Engineer: What surface does this antibody Fv cover on its target, a KTSC domain-containing protein from Streptomyces?

Analyst: Mostly two helical stretches and the loop between them, with small, aromatic and charged side chains exposed. All structures and binding outcomes here are computational predictions, and none has been measured.

Engineer: The target sequence is: MLHEPVRSSNVRSVGYSQAERVLEIAFHGGRLYRYDNVPADVHAALMASSSKGGFLARFIKGRYPYRAISD

The starting design, numbered sequentially along each chain, is: VH: QVQLVQSGAEVVKPGASVKVSCKASGYTSKVNPDHWVRQAPGQGLEWIGSILEIGEMTNYAQKFQGRATLTVDTSISTAYMELSRLRSDDTAVYYCTRENLNDEDEMLVWGKGTTVTVSS VL: DIVMTQTPLSLSVTPGQPASISCKSSQSLQDDFGDDYLSWYLQKPGQSPQSLIYKAKNRYSGVPDRFSGSGSGTDFTLKISRVEAEDVGVYYCGQYMVTPHTFGSGTKVEIK

Backbone model:
């Protein structure tokens, strides 16, 4: 999945597949998380927010299933 | 600066419903959540719920689930809170607030409140 | 639900003297990156609440620098370095980390 670099103290990059409705978040610490069933509008709201980490914690994590894509 | 203008005071009977409006001056954004908070006379603050139209992000405190309905009409920059089956203990000032998630300081603006009096 | 415990419940202050208000949460308000989702509000007599502090430590635009927030995790403090007559009112802390958002019971600040 292609990722877009972002200006955030917490998030290194964001990837989104509209066809699969899958959101991927790469953190500066090297962790990669995948969130399922995320609408495109929610992805757009995340990209517009000033605090990617806060948006994820408050509006995404509790609403959409997620898992670490650890390696 | 964003200002939130709320609808006027309401006096209603028990069992009725009330719908309070909250219009943002300046601009409207689907990415700016609206929250509703109430304050009963002489009491503290109680969160009712929030709405972010994008992604069907509506949340209610359990106490208000099934009685409160939050909606947004972005075409006129207006949020609404409807509360049904009113009781005397619903008498309070109802505030709207708006987060600005697009701003560096995550500004939270408060409306001036709408007094709802439930009178038997 | 996260319980917010605010102390003291009231505070009587000589003008020009400092004031300090404590707020404790029943769960951590900190995200994975060290940001704390705790805010402070002032409700002046007859007015709606106004925002003072967000993310525990940051003043909203237009808030005087005599207001400062500190703390992390579960323990937070609002300080007013020199209380003025216009600072009279009820101060609330509130958490916005998880729904339902919850508030402290308030601290009434008065001038003696």
């Amino acid at each position: 999945m292609l990722h877009e670099p972002v200006r955030s103290s917490n998030v290194r990059s964001v990837g989104y597949s509209q066809a699969e409705r899958v959101l991927e978040i790469a953190f500066h610490g090297g962790r990669l998380y995948r969130y399922d069933n995320v609408p495109a509008d929610v992805h757009a709201a995340l990209m517009a927010s000033s605090s990617k980490g806060g948006f994820l914690a408050r509006f995404i994590k509790g609403r959409y299933p997620y898992r670490a894509i650890s390696d | 600066q964003v200002q939130l203008v709320q609808s006027g005071a309401e006096v209603v009977k028990p069992g009725a419903s009330v719908k309070v409006s909250c219009k943002a001056s300046g601009y409207t954004s689907k990415v700016n959540p609206d929250h509703w908070v109430r304050q009963a006379p002489g009491q503290g603050l109680e969160w009712i719920g929030s709405i972010l139209e994008i992604g069907e992000m509506t949340n209610y405190a359990q106490k208000f689930q099934g009685r409160a309905t939050l909606t947004v009409d972005t075409s006129i920059s207006t949020a609404y809170m409807e509360l049904s089956r009113l009781r005397s203990d619903d008498t309070a000032v109802y505030y709207c607030t708006r987060e600005n998630l697009n701003d560096e300081d995550e500004m939270l603006v408060w409306g001036k409140g709408t007094t709802v009096t439930v009178s038997s | 639900d996260i319980v917010m415990t605010q102390t003291p419940l009231s505070l009587s202050v000589t003008p020009g003297q400092p004031a300090s208000i404590s707020c404790k949460s029943s769960q951590s308000l900190q995200d994975d990156f060290g940001d704390d989702y705790l805010s402070w509000y002032l409700q002046k007599p007859g007015q709606s609440p106004q925002s003072l502090i967000y993310k525990a430590k940051n003043r909203y635009s237009g808030v005087p620098d005599r207001f400062s927030g500190s703390g992390s995790g579960t323990d937070f403090t609002l300080k007013i370095s020199r209380v003025e007559a216009e600072d009279v009112g009820v101060y609330y802390c509130g958490q916005y980390m998880v729904t339902p958002h919850t508030f402290g019971s308030g601290t009434k600040v008065e001038i003696k």

What does heavy-chain Pro33→Gln + Asn102→Ala do, in CDR-H1 and CDR-H3?

Analyst: It is expected to enhance affinity greatly, and becomes the reference for comparison. Gln33 rests against target Phe59, as proline did. Ala102 gives up a hydrogen bond to the backbone of target Ala48 and only grazes that loop region. Elsewhere, heavy-chain Val31 reaches target Ala48, while heavy-chain Asn59 and the Glu104 backbone gain hydrogen bonds to target Arg63 and Ser50, respectively. The loops may settle better, but neither change can be credited alone.

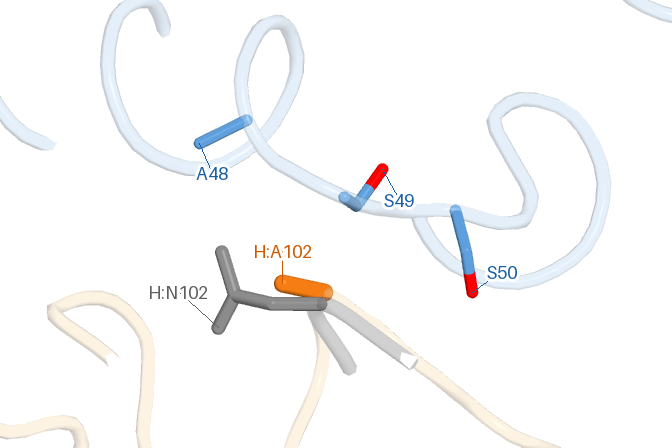
Heavy-chain Asn102→Ala beside target Ala48, Ser49 and Ser50, with the old side chain gray, the new one orange and target residues blue. Throughout, dashed lines are the polar contacts of just the one model drawn; some don't hold up in repeat predictions, and the text doesn't count them.

Engineer: What about heavy-chain Ile54→Leu + Gly55→Ala in CDR-H2?

Analyst: This pair is expected to enhance affinity and becomes the reference. Ile54 lay against target Asp41 and Ala45; leucine covers Ala44 and Ala45. Ala55 presses on target Asp41, which glycine merely brushed, and heavy-chain Leu52 gains contact with target Phe55. Modest aliphatic groups plausibly suit this alanine-rich helix.

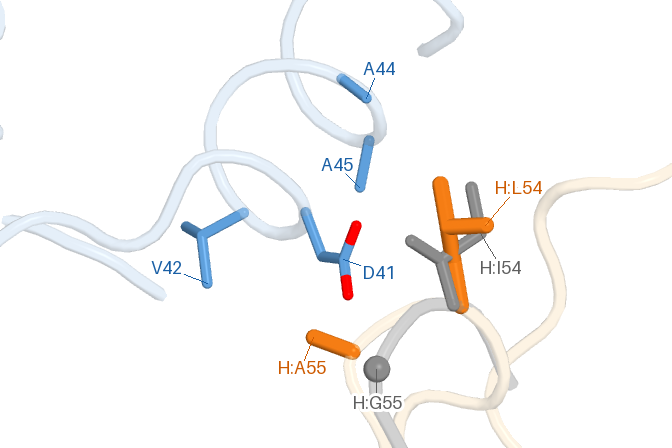
Heavy-chain Ile54→Leu + Gly55→Ala with target Asp41, Val42, Ala44 and Ala45.

Engineer: And heavy-chain Val31→Asn + light-chain Asp32→Glu, in the first CDR of each chain?

Analyst: Predicted affinity stays about level, so the reference stands. Valine sat against target Ala45 and Ala48; asparagine hydrogen-bonds to both backbones. Glu32 preserves the salt bridge to target Lys61, but heavy-chain Leu54 leaves target Ala44. The new hydrogen bonds may only repay the cost of shedding water.

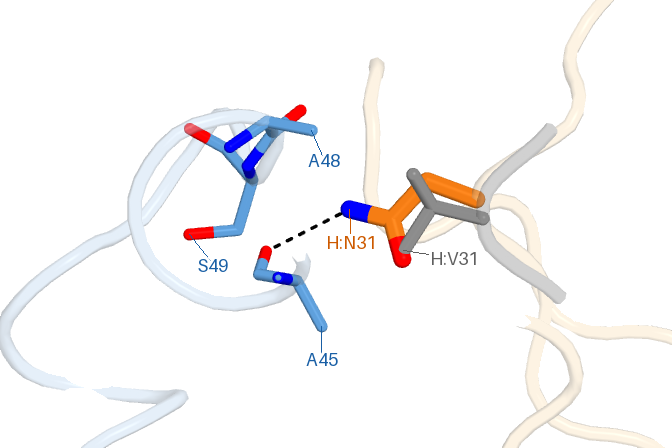
Heavy-chain Val31→Asn with target Ala45, Ala48 and Ser49.

Engineer: How does heavy-chain Leu54→Tyr + light-chain Tyr96→Met fare?

Analyst: It is expected to reduce affinity and is dropped. Tyr54 abandons target Ala44 and Ala45 and just skims Asp41. In CDR-L3, Met96 keeps its backbone hydrogen bond to target Arg58 but loses the packing tyrosine supplied. Either loss could be responsible.

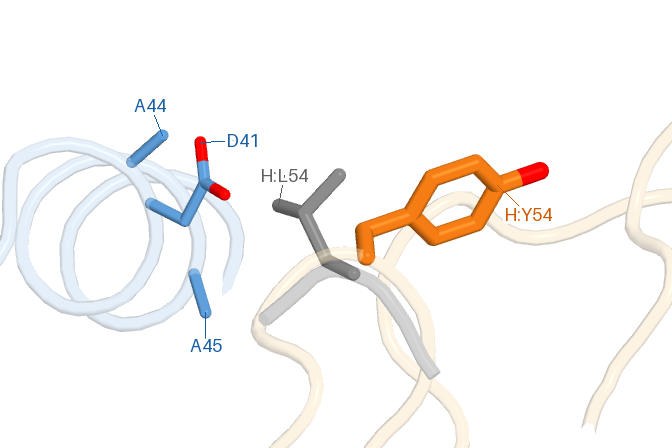
Heavy-chain Leu54→Tyr with target Asp41, Ala44 and Ala45.

Engineer: What follows from heavy-chain Asp103→Glu + light-chain Phe33→Asp?

Analyst: Little difference in affinity is expected, and the reference holds. Either acid at 103 hardly touches target Ser50. Phe33, in CDR-L1, lay against target Asn10, Phe27 and Gly53; aspartate keeps only Asn10 but hydrogen-bonds to it. Heavy-chain Glu104 loses its bond to target Ser50. The new polar contact may offset these losses.

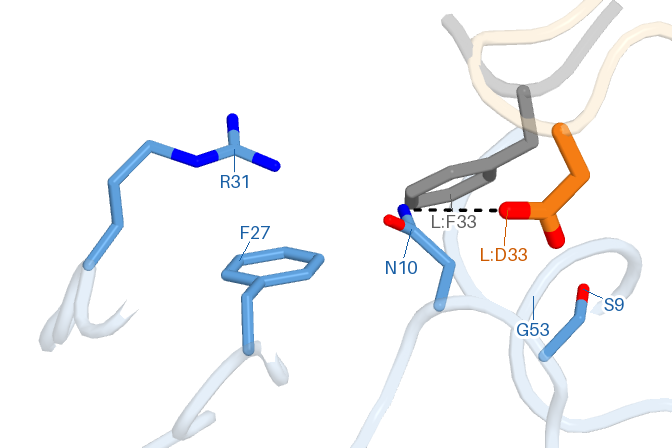
Light-chain Phe33→Asp with target Ser9, Asn10, Phe27, Arg31 and Gly53.

Engineer: What about light-chain Asp31→Gly, also in CDR-L1?

Analyst: That change is expected to reduce affinity, so aspartate stays. It only brushed target Gly53 and Ala57, and glycine makes no lasting contact. Light-chain Tyr96 loses its backbone hydrogen bond to target Arg58, although heavy-chain Gln33 gains a bond to that arginine. Aspartate may help hold a loop shape that glycine loosens.

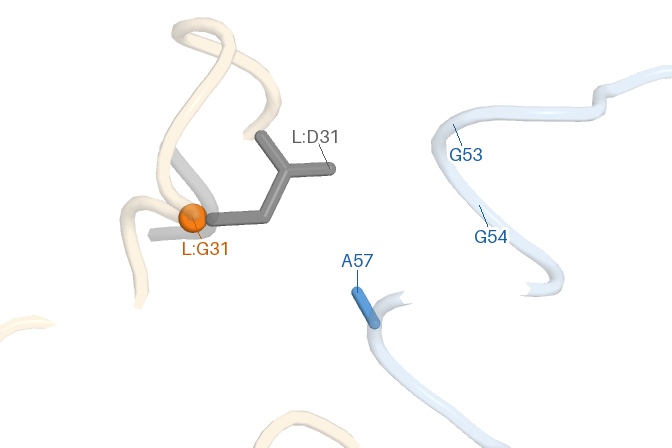
Light-chain Asp31→Gly with target Gly53, Gly54 and Ala57.

Engineer: And light-chain Asp31→Gly + Tyr37→Phe?

Analyst: Reduced affinity is again expected, and neither change is kept. Phe37 retains tyrosine's contacts with target Gly54 and Arg58 and adds Ala57. Gly31 still lacks contact, and the bond from light-chain Tyr96 to target Arg58 disappears again. The glycine alone could account for the decline.

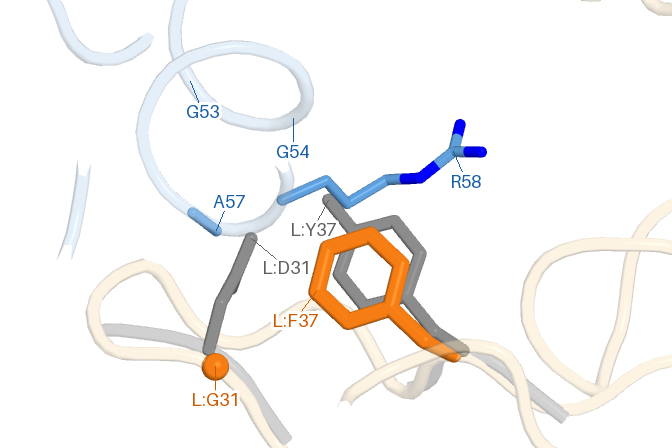
Light-chain Tyr37→Phe + Asp31→Gly with target Gly53, Gly54, Ala57 and Arg58.

Engineer: What does light-chain Tyr37→Trp do by itself?

Analyst: Affinity is expected to hold roughly steady, and tyrosine remains. Both rings lie against target Gly54 and Arg58. A flat aromatic face can suit exposed backbone and an arginine side chain, but the larger ring finds no new partner.

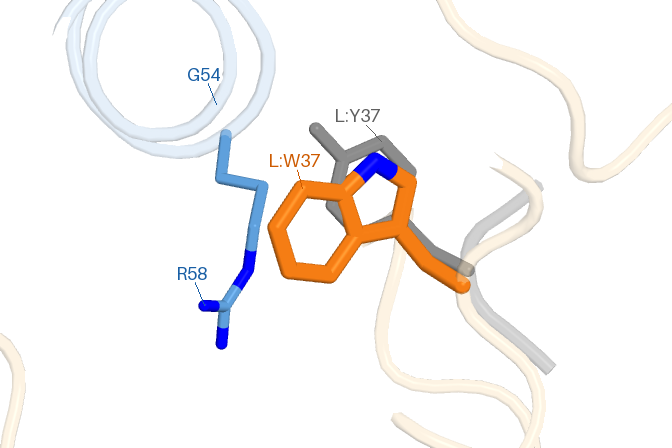
Light-chain Tyr37→Trp with target Gly54 and Arg58.

Engineer: How about heavy-chain Asp103→Ser + light-chain Phe33→Leu?

Analyst: Together they are expected to reduce affinity and are set aside. Ser103 still only grazes target Ser50. Leu33 keeps target Asn10 and Gly53 but loses Phe27. Two backbone hydrogen bonds also go: heavy-chain Glu104 to target Ser50, and light-chain Tyr96 to target Arg58. Leucine offers neither phenylalanine's reach nor aspartate's hydrogen bond, though removing the charge at 103 could also matter.

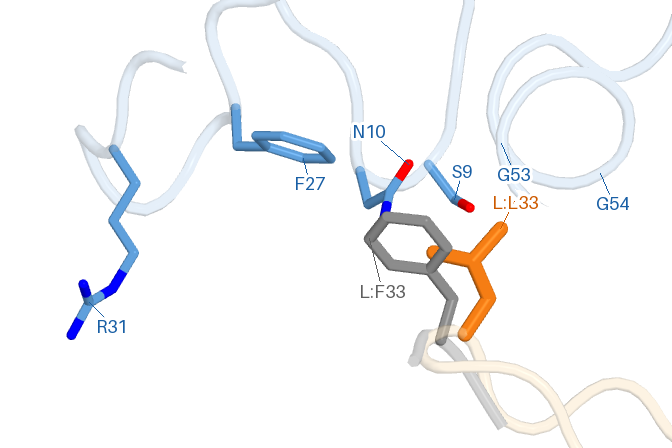
Light-chain Phe33→Leu with target Ser9, Asn10, Phe27, Arg31, Gly53 and Gly54.

Engineer: What happens with heavy-chain Gln33→Asn?

Analyst: The shorter amide is expected to enhance affinity, giving a new reference. It rests on target Phe59 just as glutamine did, while heavy-chain Met57 loses contact with that ring. The contacts do not explain the gain.

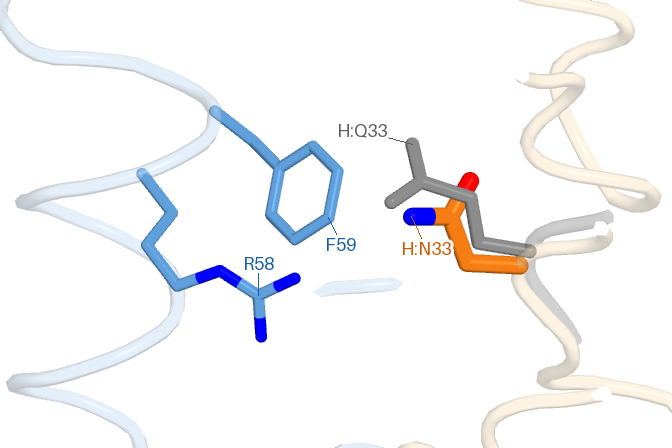
Heavy-chain Gln33→Asn with target Arg58 and Phe59.

Engineer: And heavy-chain Asn33→Ile + Thr58→Ser?

Analyst: These are expected to reduce affinity sharply, so the reference stays. Ile33 still meets target Phe59, and Ser58 in CDR-H2 skims target Arg63 as threonine did. Heavy-chain Ala55 loses target Val42. A branched, nonpolar residue at 33 may fit poorly, but the serine's share is unknown.

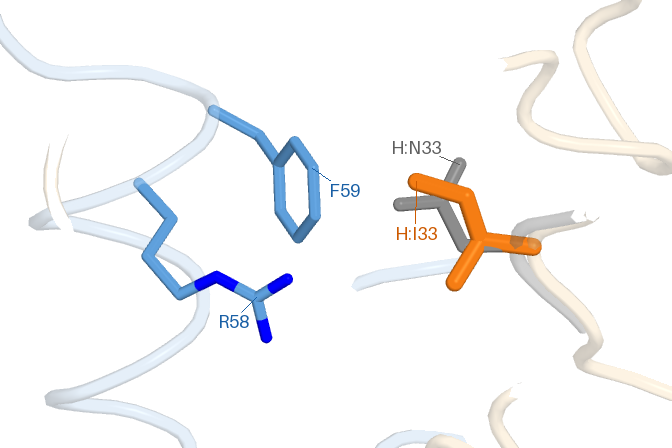
Heavy-chain Asn33→Ile with target Arg58 and Phe59.

Engineer: What of heavy-chain Val31→Leu?

Analyst: No real shift in affinity is expected, and valine is retained. Leucine keeps target Ala45 and Ala48 and extends to Ser49. Given the earlier asparagine result, this position seems accommodating.

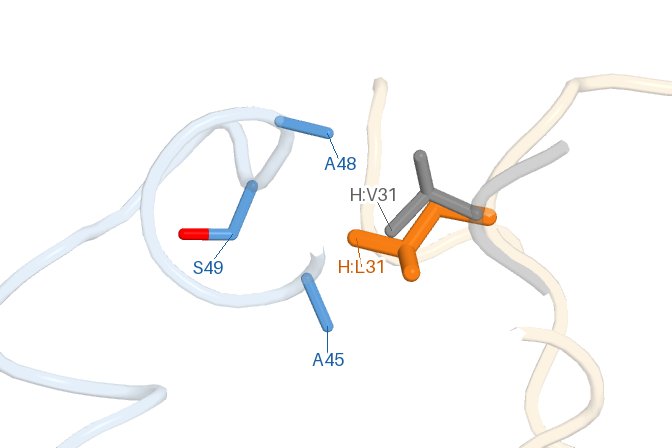
Heavy-chain Val31→Leu with target Ala45, Ala48 and Ser49.

Engineer: How does heavy-chain Leu52→Phe + light-chain Asp32→Thr compare?

Analyst: The pair is expected to reduce affinity greatly and is discarded. Phe52 keeps target Phe55 and adds Ala45, but heavy-chain Val31, Leu54 and Ala55 lose target Ala48, Ala44 and Asp41, respectively. The ring may push its neighbors off the helix. Meanwhile, uncharged Thr32 forfeits the salt bridge to target Lys61, so there are two plausible causes.

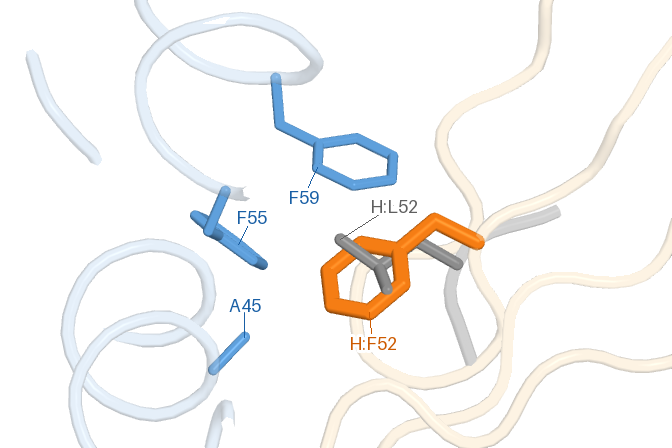
Heavy-chain Leu52→Phe with target Ala45, Phe55 and Phe59.

Engineer: And heavy-chain Leu52→Ile + Glu56→Arg, both in CDR-H2?

Analyst: Expected affinity is about the same, leaving the reference in place. Ile52 touches target Phe59 as well as Phe55, while neither residue at 56 holds a contact. Heavy-chain Met57 regains target Phe59 as heavy-chain Asn33 loses it, and the heavy-chain Thr58 backbone bonds to target Arg63. The packing seems mainly redistributed.

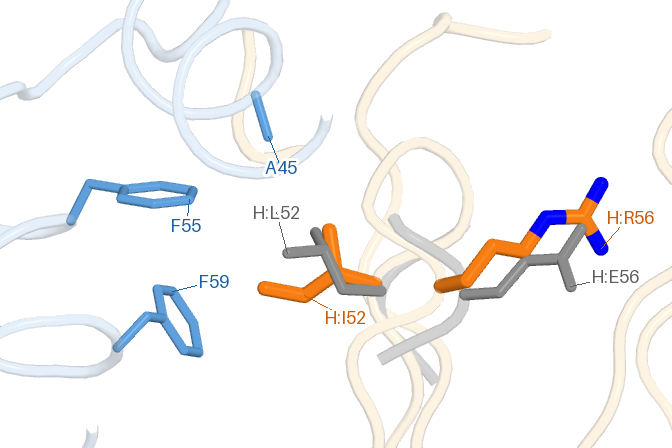
Heavy-chain Leu52→Ile + Glu56→Arg with target Ala45, Phe55 and Phe59.

Engineer: What does heavy-chain Glu56→Arg do alone?

Analyst: It is expected to leave affinity essentially unchanged and is not adopted. Neither side chain engages the target consistently, which probably explains why reversing the charge matters little. It also suggests that Ile52 was roughly neutral in the previous variant.

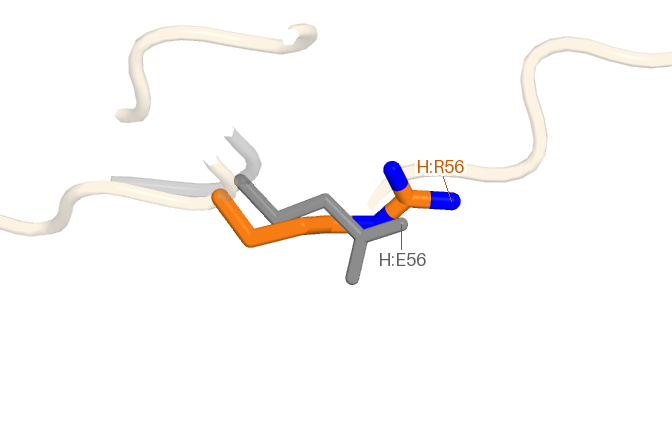
Heavy-chain Glu56→Arg, with no target residue close enough to be drawn.

Engineer: What about light-chain Thr99→Pro in CDR-L3?

Analyst: Predicted affinity hardly moves, and threonine stays. Neither residue makes a steady target contact, and the loop apparently tolerates proline's restricted backbone.

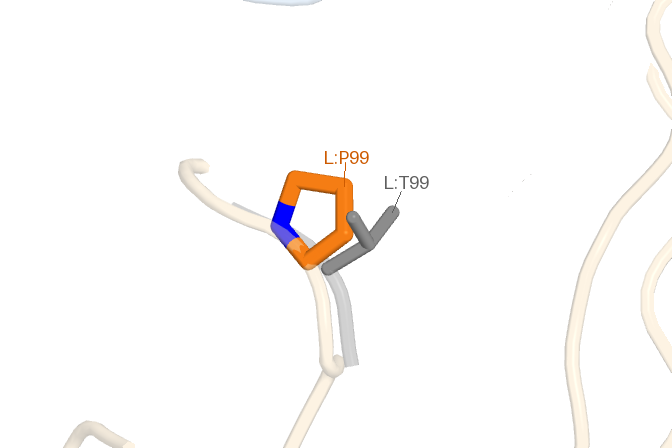
Light-chain Thr99→Pro, with no target residue close enough to be drawn.

Engineer: Which design comes out best overall?

Analyst: The one carrying heavy-chain Pro33→Asn + Ile54→Leu + Gly55→Ala + Asn102→Ala, with the light chain unchanged. Its interface is confidently modelled, and these changes are expected to enhance affinity greatly over the start.

Its sequence is: VH: QVQLVQSGAEVVKPGASVKVSCKASGYTSKVNNDHWVRQAPGQGLEWIGSILELAEMTNYAQKFQGRATLTVDTSISTAYMELSRLRSDDTAVYYCTRENLADEDEMLVWGKGTTVTVSS VL: DIVMTQTPLSLSVTPGQPASISCKSSQSLQDDFGDDYLSWYLQKPGQSPQSLIYKAKNRYSGVPDRFSGSGSGTDFTLKISRVEAEDVGVYYCGQYMVTPHTFGSGTKVEIK

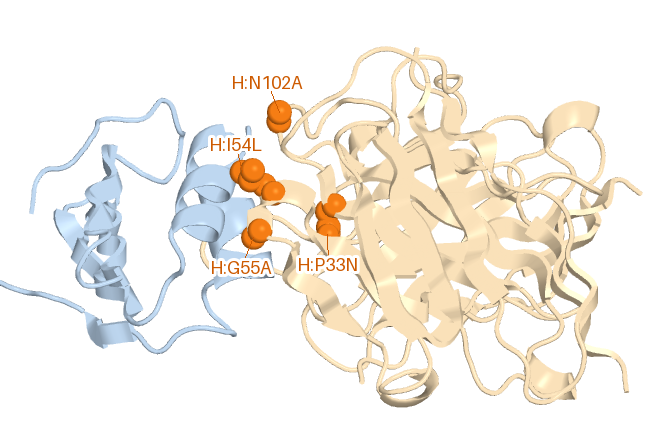
The whole final complex, with the target pale blue, the binder pale orange and side chains that differ from the start as orange spheres.

Engineer: So what does this target want from a binder?

Analyst: The predictions favor compact heavy-chain packing: Leu54 and Ala55 along target Asp41 to Ala45, leucine or isoleucine at 52 against target Phe55, and the short amide of Asn33 against target Phe59. Heavy-chain Leu101 covers both rings and, like Glu104, uses its backbone to bond to target Ser50, with a small alanine at 102 alongside.

Around that core, the favored design pairs heavy-chain Glu99 with target Arg58, heavy-chain Asn59 with target Arg63, and an acid at light-chain 32 with target Lys61. Aromatics at light-chain 37 and 96 also contact target Arg58. Heavy-chain 31 and 56 and light-chain 99 appear more permissive.

The predictions disfavor glycine at light-chain 31. They also caution against aromatics at heavy-chain 52 or 54, isoleucine at heavy-chain 33, and threonine, leucine or methionine at light-chain 32, 33 or 96, respectively, although each of these appears only alongside another change.